Engineer: Before any mutation, I need the two sequences, and then the site.
Target, phosphoribosylanthranilate isomerase from Portibacter: MLKTKVIASSVSNLTDARYFAAWGVDFMGFDLNVVSIPQANAFKNWISGPEIIGEFSSVDSFDQISSASEEIGLDYIQLDPLCPADWVFDKPTIREIILENGIPGPGTYILRSENPAFDLENEMDRIKEICAASTCYLDLNIAPDEYEHVLTTVKPEGIVLRGGEEDKVGFKSFDELDEIMEVLEID
Starting binder, a minibinder of 63 residues: MRRELREVRRQLKLQLRILRRLYRRIQRGDAKPEDYEHFRRLKEDIQRDLEWFRWLERQERRQ

Backbone model:
């Protein structure tokens, strides 16, 4: 059991899928412009527990998203900030939002920052305001020793983690992920 | 094959650590319904990964 909900995002291989599944994360997301539908089905069949998110972007059509959702059996559809706001799918959606674009209305969101100089301390009040107004998962650069403070102050619905790679922005090594997960673990 | 063997061994060590903590919570009476389901799933995953680990070990010895 973890102190907050966790989305394992952009999972592209079985090693990562099994890592996050072992921790009992609540959601597992596949970027369907990177992972094929057969690959996503294979990963889904190897693991159990998390609900499955299909990660899509504004380059995908409504029909492509709907088709992939049915073919995989997605539980949620994740949309980038540029996807048309009037799209209505048969599955619940999670929309990516950008901190610098202001405070959205009610909804379910993944919160990111486009500021290369993002500073958690400077943005804490704005993040808290967004999380008070919405169901929000934080996809922000937070150090392992900052998570307890963020969770108690901001009280997000959950957080987003990506793993297994040291050289990709937003991805963390398994050693860093272990450190974060141990902070989140309920004794 | 050697990298894959190391990865599966690391995964098994992690899974067993988490399983032990879940078991302690169950024994203390602190477990929530989600913990029982997690424990059950993790046991199944460990069994599958152990079979895979043993298969990889046999392939490595043949090389």
């Amino acid at each position: 059991m973890l102190k907050t909900k966790v989305i394992a995002s952009s999972v592209s291989n079985l090693t990562d899928a099994r890592y996050f599944a072992a921790w009992g994360v609540d959601f597992m997301g596949f970027d369907l412009n990177v992972v094929s539908i057969p690959q996503a089905n294979a990963f889904k069949n190897w693991i159990s527990g998390p609900e499955i998110i299909g990660e899509f972007s504004s380059v995908d059509s409504f029909d492509q998203i709907s088709s992939a959702s049915e073919e995989i059996g997605l539980d949620y559809i994740q949309l980038d900030p540029l996807c048309p706001a009037d799209w209505v799918f048969d599955k619940p959606t999670i929309r990516e939002i950008i901190l610098e674009n202001g405070i959205p209305g009610p909804g379910t969101y993944i919160l990111r920052s486009e500021n290369p100089a993002f500073d958690l301390e400077n943005e804490m009040d704005r993040i808290k305001e967004i999380c008070a107004a919405s169901t929000c998962y934080l996809d922000l650069n937070i150090a392992p020793d900052e998570y307890e403070h963020v969770l108690t102050t901001v009280k997000p619905e959950g957080i987003v983690l990506r793993g297994g790679e040291e050289d990709k922005v937003g991805f963390k090594s398994f050693d860093e992920l272990d450190e974060i997960m141990e902070v989140l673990e309920i004794d | 094959m050697r990298r894959e063997l190391r990865e599966v061994r690391r995964q098994l060590k992690l899974q067993l650590r988490i399983l032990r903590r879940l078991y302690r919570r169950i024994q203390r009476g602190d477990a929530k319904p989600e913990d029982y389901e997690h424990f059950r799933r993790l046991k199944e995953d460990i069994q599958r990964d152990l079979e895979w680990f043993r298969w990889l070990e046999r392939q490595e010895r043949r090389q």
What does the binder face on this target?

Analyst: The target is an enzyme of tryptophan biosynthesis. The starting binder lays two helices on it. Helix 1 runs from the target's F174, D175 and D178 past Y19, A22 and W23 to an acidic stretch, E182, E185 and D187. Helix 2 covers R18, A22, W46 and the S48-G49 loop. So the site mixes nonpolar and aromatic patches with many acids and one prominent positive charge, R18. Everything said here about structure or binding comes from computation; none of it has been measured.

Engineer: Round one is R17M. R17 sits on helix 1 and forms salt bridges with the target's E182 and E185. What does methionine do there?

Analyst: The mutant ranks worse, so the template stays as it is. M17 has no dependable modelled position, so no new contacts can be listed. Methionine is uncharged and cannot replace the salt bridges, but the contacts do not show whether that is the cause.

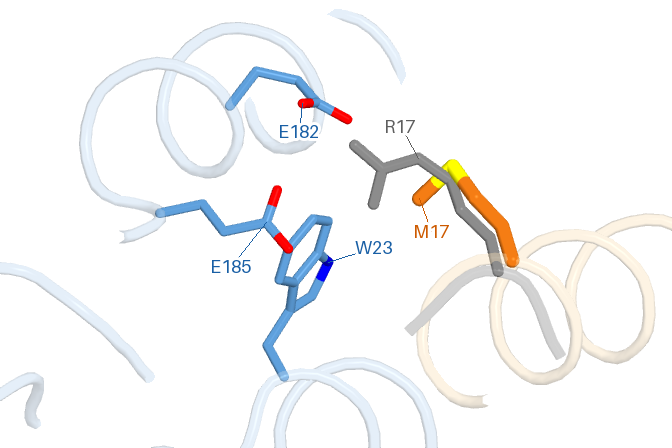
R17M on the binder, with the old side chain in gray, the new one in orange, and the target's W23, E182 and E185 in blue. The close-ups each come from a single predicted structure, whose polar contacts are dashed; the discussion ignores those that don't recur across predictions.

Engineer: Next is L14W, on the same helix. The binder's L14 packs against the target's Y19 and W23. Does a larger aromatic suit that spot?

Analyst: Predicted affinity is far lower, and the template keeps L14. The model gives no reliable placement for W14. Tryptophan is much bulkier than leucine, so it may simply be too large for the space beside Y19 and W23.

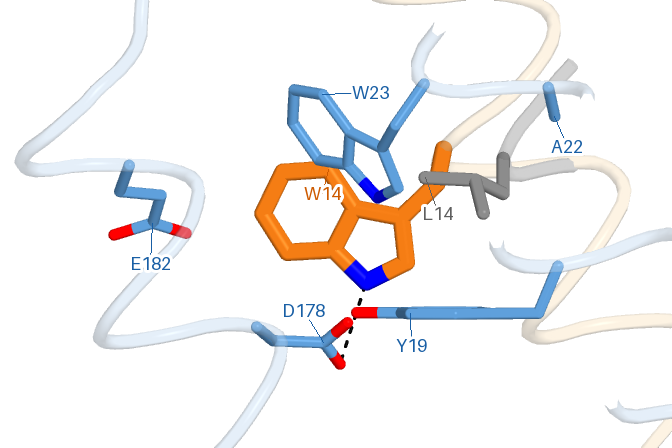
L14W on the binder, beside the target's Y19, A22, W23, D178 and E182.

Engineer: The third round joins two mutations, R10A/R17E. R10 packs on the target's F174 and forms salt bridges with D175 and D178; R17 pairs with E182 and E185. How does the double mutant fare?

Analyst: It ranks far lower, and neither mutation is kept. Neither new side chain can be placed with confidence. Together they remove two positive charges that faced acids and add a negative one, which probably hurts, but this round cannot divide the blame between them.

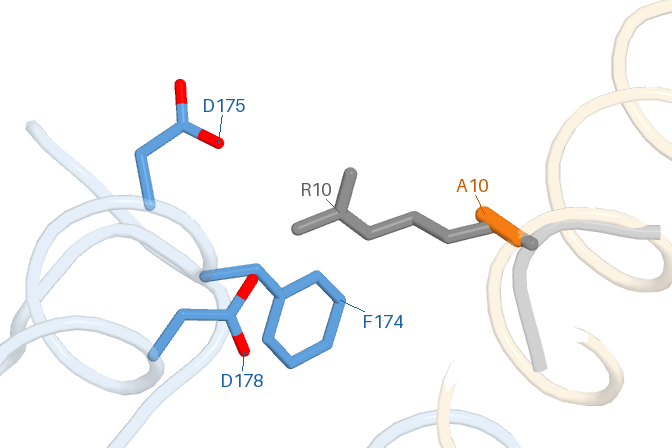
R10A from the double mutant, laid onto the earlier design's pose, with the target's F174, D175 and D178.

Engineer: Now V8R, near the start of helix 1. V8 makes only slight contact with the target's R18. Could arginine do more?

Analyst: The modelled interface deteriorates badly, so V8 stays. R8 has no trustworthy pose. A likely problem is charge: it brings a second arginine close to the target's R18, and like charges repel.

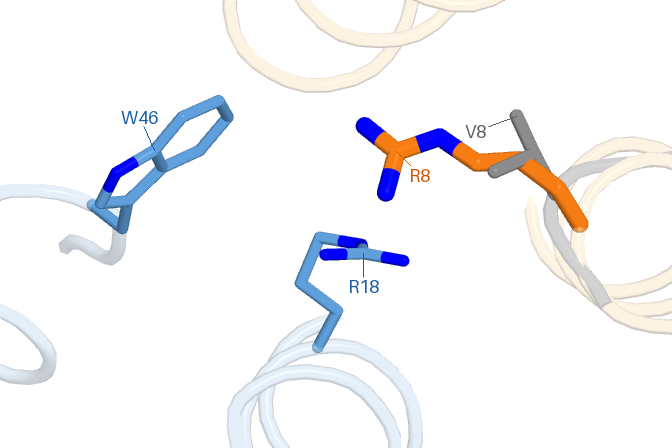
V8R on the binder, laid onto the earlier design's pose, near the target's R18 and W46.

Engineer: Round five moves to helix 2 with H38R. H38 hydrogen-bonds to the backbone of the target's A22 and packs on W23 and G24. What does arginine change?

Analyst: This one is expected to hurt, and by a large margin; the template keeps H38. The position of R38 is uncertain in the model. Arginine is longer than histidine and may not fit where the smaller ring did.

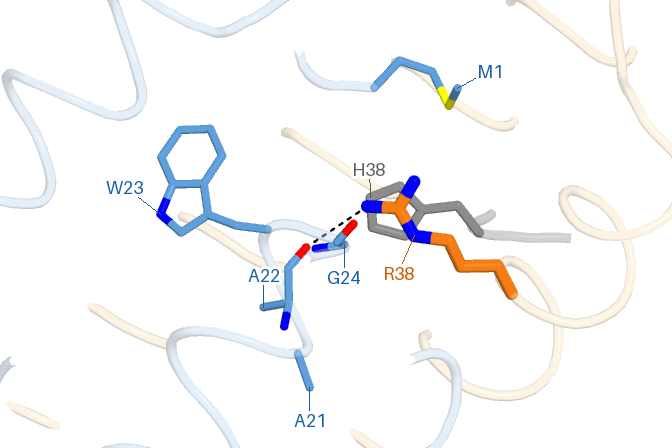
H38R on the binder, with the target's M1, A21, A22, W23 and G24.

Engineer: Back to position 17, this time with R17K. The template still has R17 bridging to the target's E182 and E185. Is lysine equivalent?

Analyst: Near enough: the ranking hardly moves, and the template keeps arginine. K17 holds the salt bridge with E182 but not the one with E185. Nearby, the binder's R21 gains a bridge to E182 and loses one to D187, while R25 hydrogen-bonds to the backbone of I186. The retained positive charge probably explains the small effect.

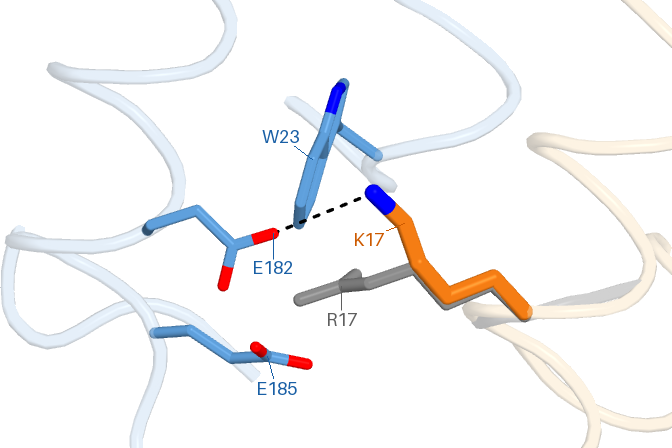
R17K on the binder, facing the target's W23, E182 and E185.

Engineer: Round seven is Q11L, on helix 1. Q11 packs on the target's R18 and hydrogen-bonds to its backbone. Leucine cannot make that bond, so what is the result?

Analyst: Predicted affinity is far higher, and Q11L becomes the new template. L11 still packs on R18, and the binder's D45 now packs there too. Among the acids, R17 and R21 trade some salt bridges. A nonpolar side chain may suit this packed position better than a polar one, enough to outweigh the lost hydrogen bond.

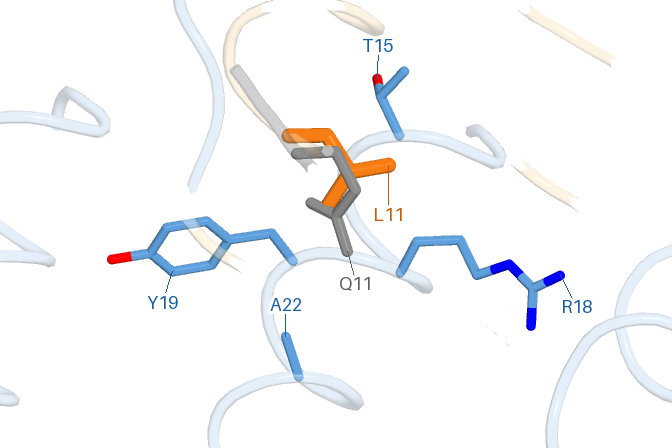
Q11L on the binder, with the target's T15, R18, Y19 and A22.

Engineer: On that template, L42F. L42 is on helix 2 and packs on the target's A22. Does a larger ring cover it better?

Analyst: No, the mutant ranks far worse, and L42 remains. F42 still packs on A22, but H38 loses its packing on W23 and G24, and R21 loses its bridge to E182. The extra bulk probably disturbs the fit around it.

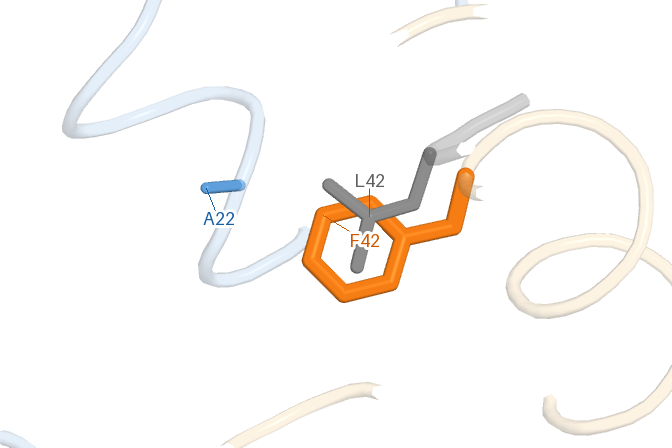
L42F on the binder, next to the target's A22.

Engineer: Then R21K. On the current template R21, on helix 1, packs on the target's E185 and forms salt bridges with E182 and E185. Does the choice of positive residue matter?

Analyst: Barely, by this prediction: the two rank about level, and the template keeps R21. K21 holds its packing and salt bridge at E185 but gives up E182. H38 shifts its packing from G24 to M1. Keeping the charge is the likely reason so little changes.

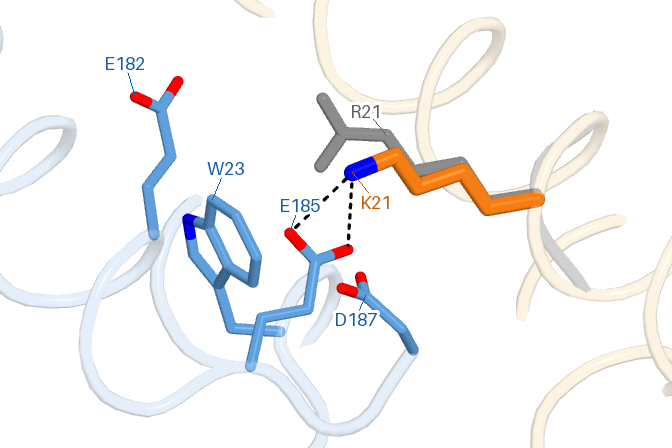
R21K on the binder, facing the target's W23, E182, E185 and D187.

Engineer: Round ten pairs E7A/D49V. E7, on helix 1, only grazes the target's T15. D49, on helix 2, packs on R18 and forms a salt bridge with it. What happens when both acids go?

Analyst: Predicted affinity is far lower, and both mutations are dropped. A7 grazes T15 much as before, and V49 still packs on R18 without the salt bridge. L11 gains packing on Y19, while the binder's W52 loses its packing on the target's L14. Losing the charge pair at R18 is a plausible cause, but the pair alone cannot prove it.

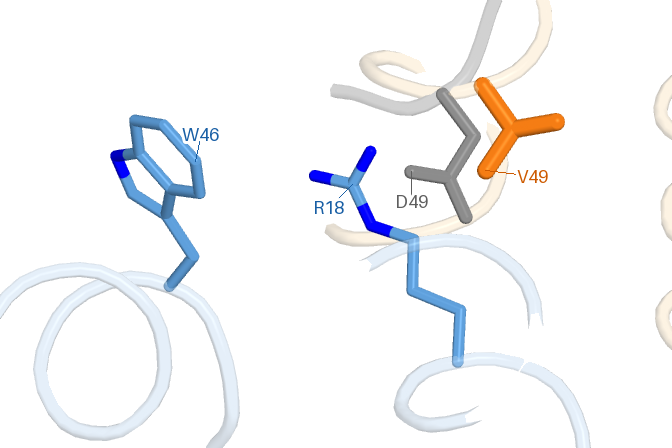
D49V from the double mutant, with the target's R18 and W46.

Engineer: So D49V is tried alone, on the same template. D49 again has its packing and salt bridge with the target's R18. Does the single mutation separate the two?

Analyst: It does for one of them. D49V by itself also ranks far lower, so D49 stays, while the effect of E7A remains unknown. V49 keeps the packing but cannot form the salt bridge, and the missing negative charge opposite R18 is the likely reason.

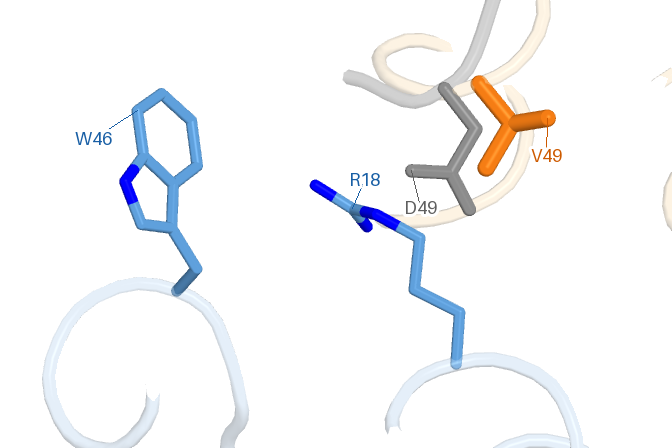
D49V as a single mutation, with the target's R18 and W46.

Engineer: Next is F53L, near the middle of helix 2. F53 has no lasting contact with the target. Can a mutation there matter?

Analyst: It can: the mutant ranks higher, and F53L joins Q11L in the template. L53 does not touch the target steadily either, and no other contact changes. The contacts therefore leave this gain unexplained.

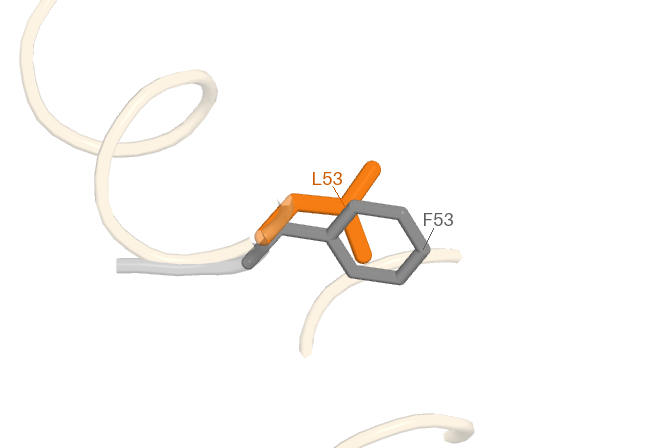
F53L on the binder, with no target residue close enough to be drawn.

Engineer: Another position without steady target contact is L22, on helix 1. The mutation is L22A. What does the smaller side chain do?

Analyst: The modelled interface deteriorates, and L22 is retained. A22 makes no steady contact either, though H38 loses its packing on the target's W23. Leucine may help support the binder itself, with alanine too small to do the same, but that is a guess.

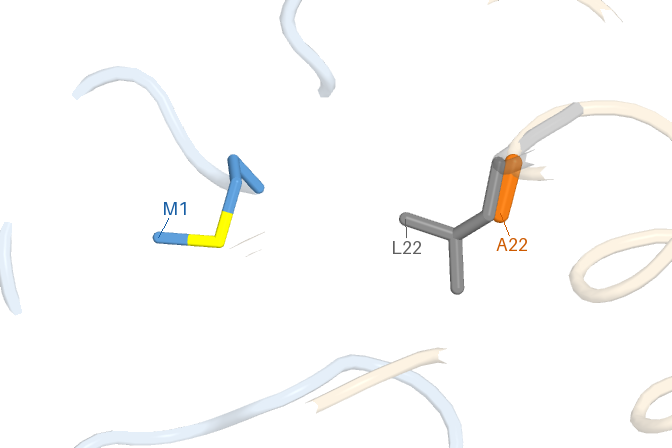
L22A on the binder, with the target's M1.

Engineer: Position 17 again, now R17D. On this template R17 forms a salt bridge with the target's E182. Aspartate reverses the charge, so what follows?

Analyst: Surprisingly little. It ranks on a par with the template, which keeps R17. D17 has no steady contact, so the bridge to E182 is gone. That bridge seems to contribute little here, and charge alone does not explain why methionine ranked worse on the earlier template.

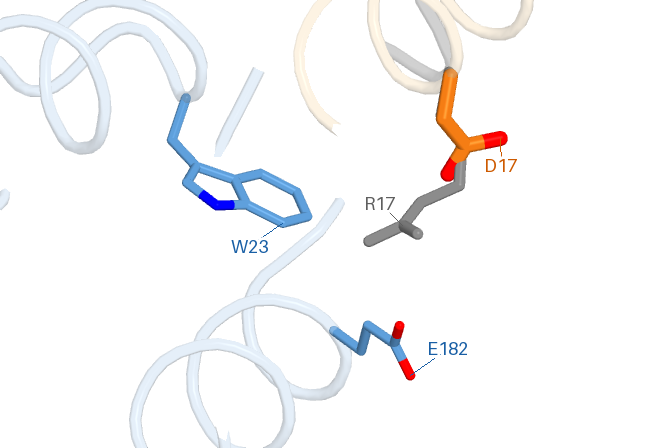
R17D on the binder, near the target's W23 and E182.

Engineer: Round fifteen is R10H/R21K. R10 packs on the target's F174, hydrogen-bonds to its backbone, and bridges to D175 and D178. R21 packs on E185 and bridges to E182 and E185. How does the pair do?

Analyst: The pair is expected to help, and both mutations enter the template. H10 packs on F174 and D175 and hydrogen-bonds to D178; K21 packs on M1 and E185 and keeps the E185 salt bridge. E7 gains packing on F174, and L11 on Y19. Histidine's ring may suit the aromatic F174. R21K alone changed little on an earlier template, but R10H has not been tested alone, so the credit stays shared.

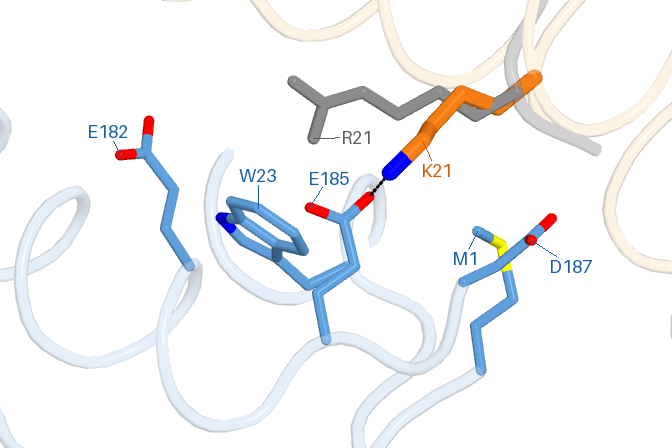
R21K from the double mutant, with the target's M1, W23, E182, E185 and D187.

Engineer: On that template comes H10K/W52V. H10 has the contacts just described, and W52, on helix 2, packs on the target's L14 and T15. What do lysine and valine give?

Analyst: A far lower ranking, so H10 and W52 both stay. K10 keeps only a salt bridge with D175, and V52 has no steady contact. E7 also loses its hydrogen bond to T15 and its packing on T15 and F174. Valine is much smaller than tryptophan, so lost nonpolar surface may contribute, but the two mutations are not separated.

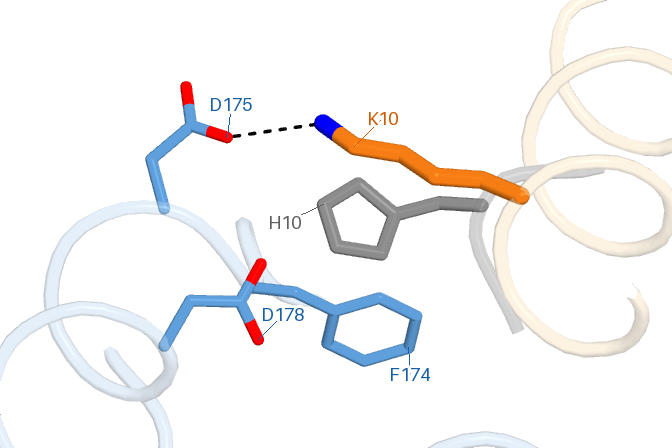
H10K from the double mutant, with the target's F174, D175 and D178.

Engineer: The last round is E7Y/K21R. E7 now hydrogen-bonds to the target's T15 and packs on T15 and F174, though it lies near the like-charged E165. K21 packs on M1 and E185 and bridges to E185. What is the outcome?

Analyst: Predicted affinity is far lower, and the template is unchanged. Y7 packs on T15, K172 and F174 and hydrogen-bonds to the backbone of K172, while R21 keeps its E185 contacts. H10 loses packing on D175, L11 on Y19, and D49 on R18. Tyrosine's bulk may disturb these neighbors, but the mutations came together, so that is tentative.

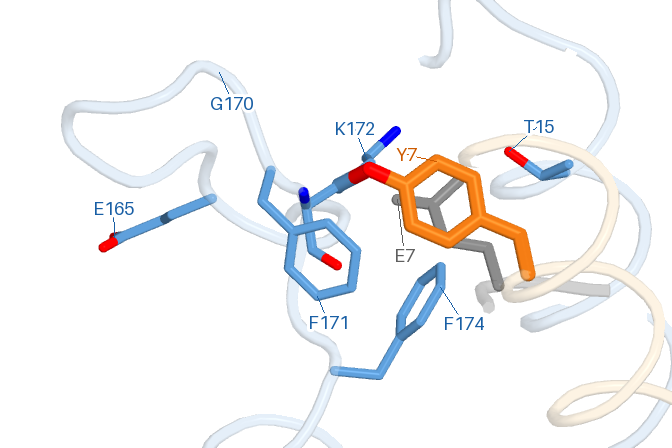
E7Y from the double mutant, with the target's T15, E165, G170, F171, K172 and F174.

Engineer: Which design stands at the end?

Analyst: The template from round fifteen, carrying R10H, Q11L, R21K and F53L. It ranks far better than the starting binder.
Final binder: MRRELREVRHLLKLQLRILRKLYRRIQRGDAKPEDYEHFRRLKEDIQRDLEWLRWLERQERRQ

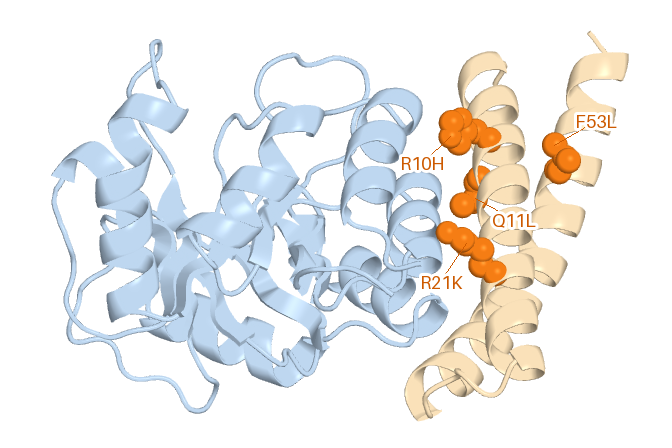
The whole final complex, with the target in pale blue, the binder in pale orange, and the side chains that differ from the start as orange spheres.

Engineer: What, then, does this target want from a binder?

Analyst: The predictions favor a nonpolar stripe on helix 1: leucine at 11 against R18 and Y19, and leucine rather than tryptophan at 14 against Y19 and W23. On helix 2 they favor leucine over phenylalanine at 42, beside A22, and histidine over arginine at 38.

Charge should answer charge at R18: keep aspartate at 49, and avoid arginine at 8. Facing E185, position 21 accepts lysine or arginine. Position 17 is forgiving of lysine and even aspartate, though methionine ranked worse.

Some advice is less certain, because mutations came together. Histidine at 10, near F174 and D178, glutamate at 7, beside T15, and tryptophan at 52, over L14 and T15, all belong to the best design, but none was isolated. Finally, positions off the interface still count: leucine is favored at both 22 and 53, for reasons the contacts do not show.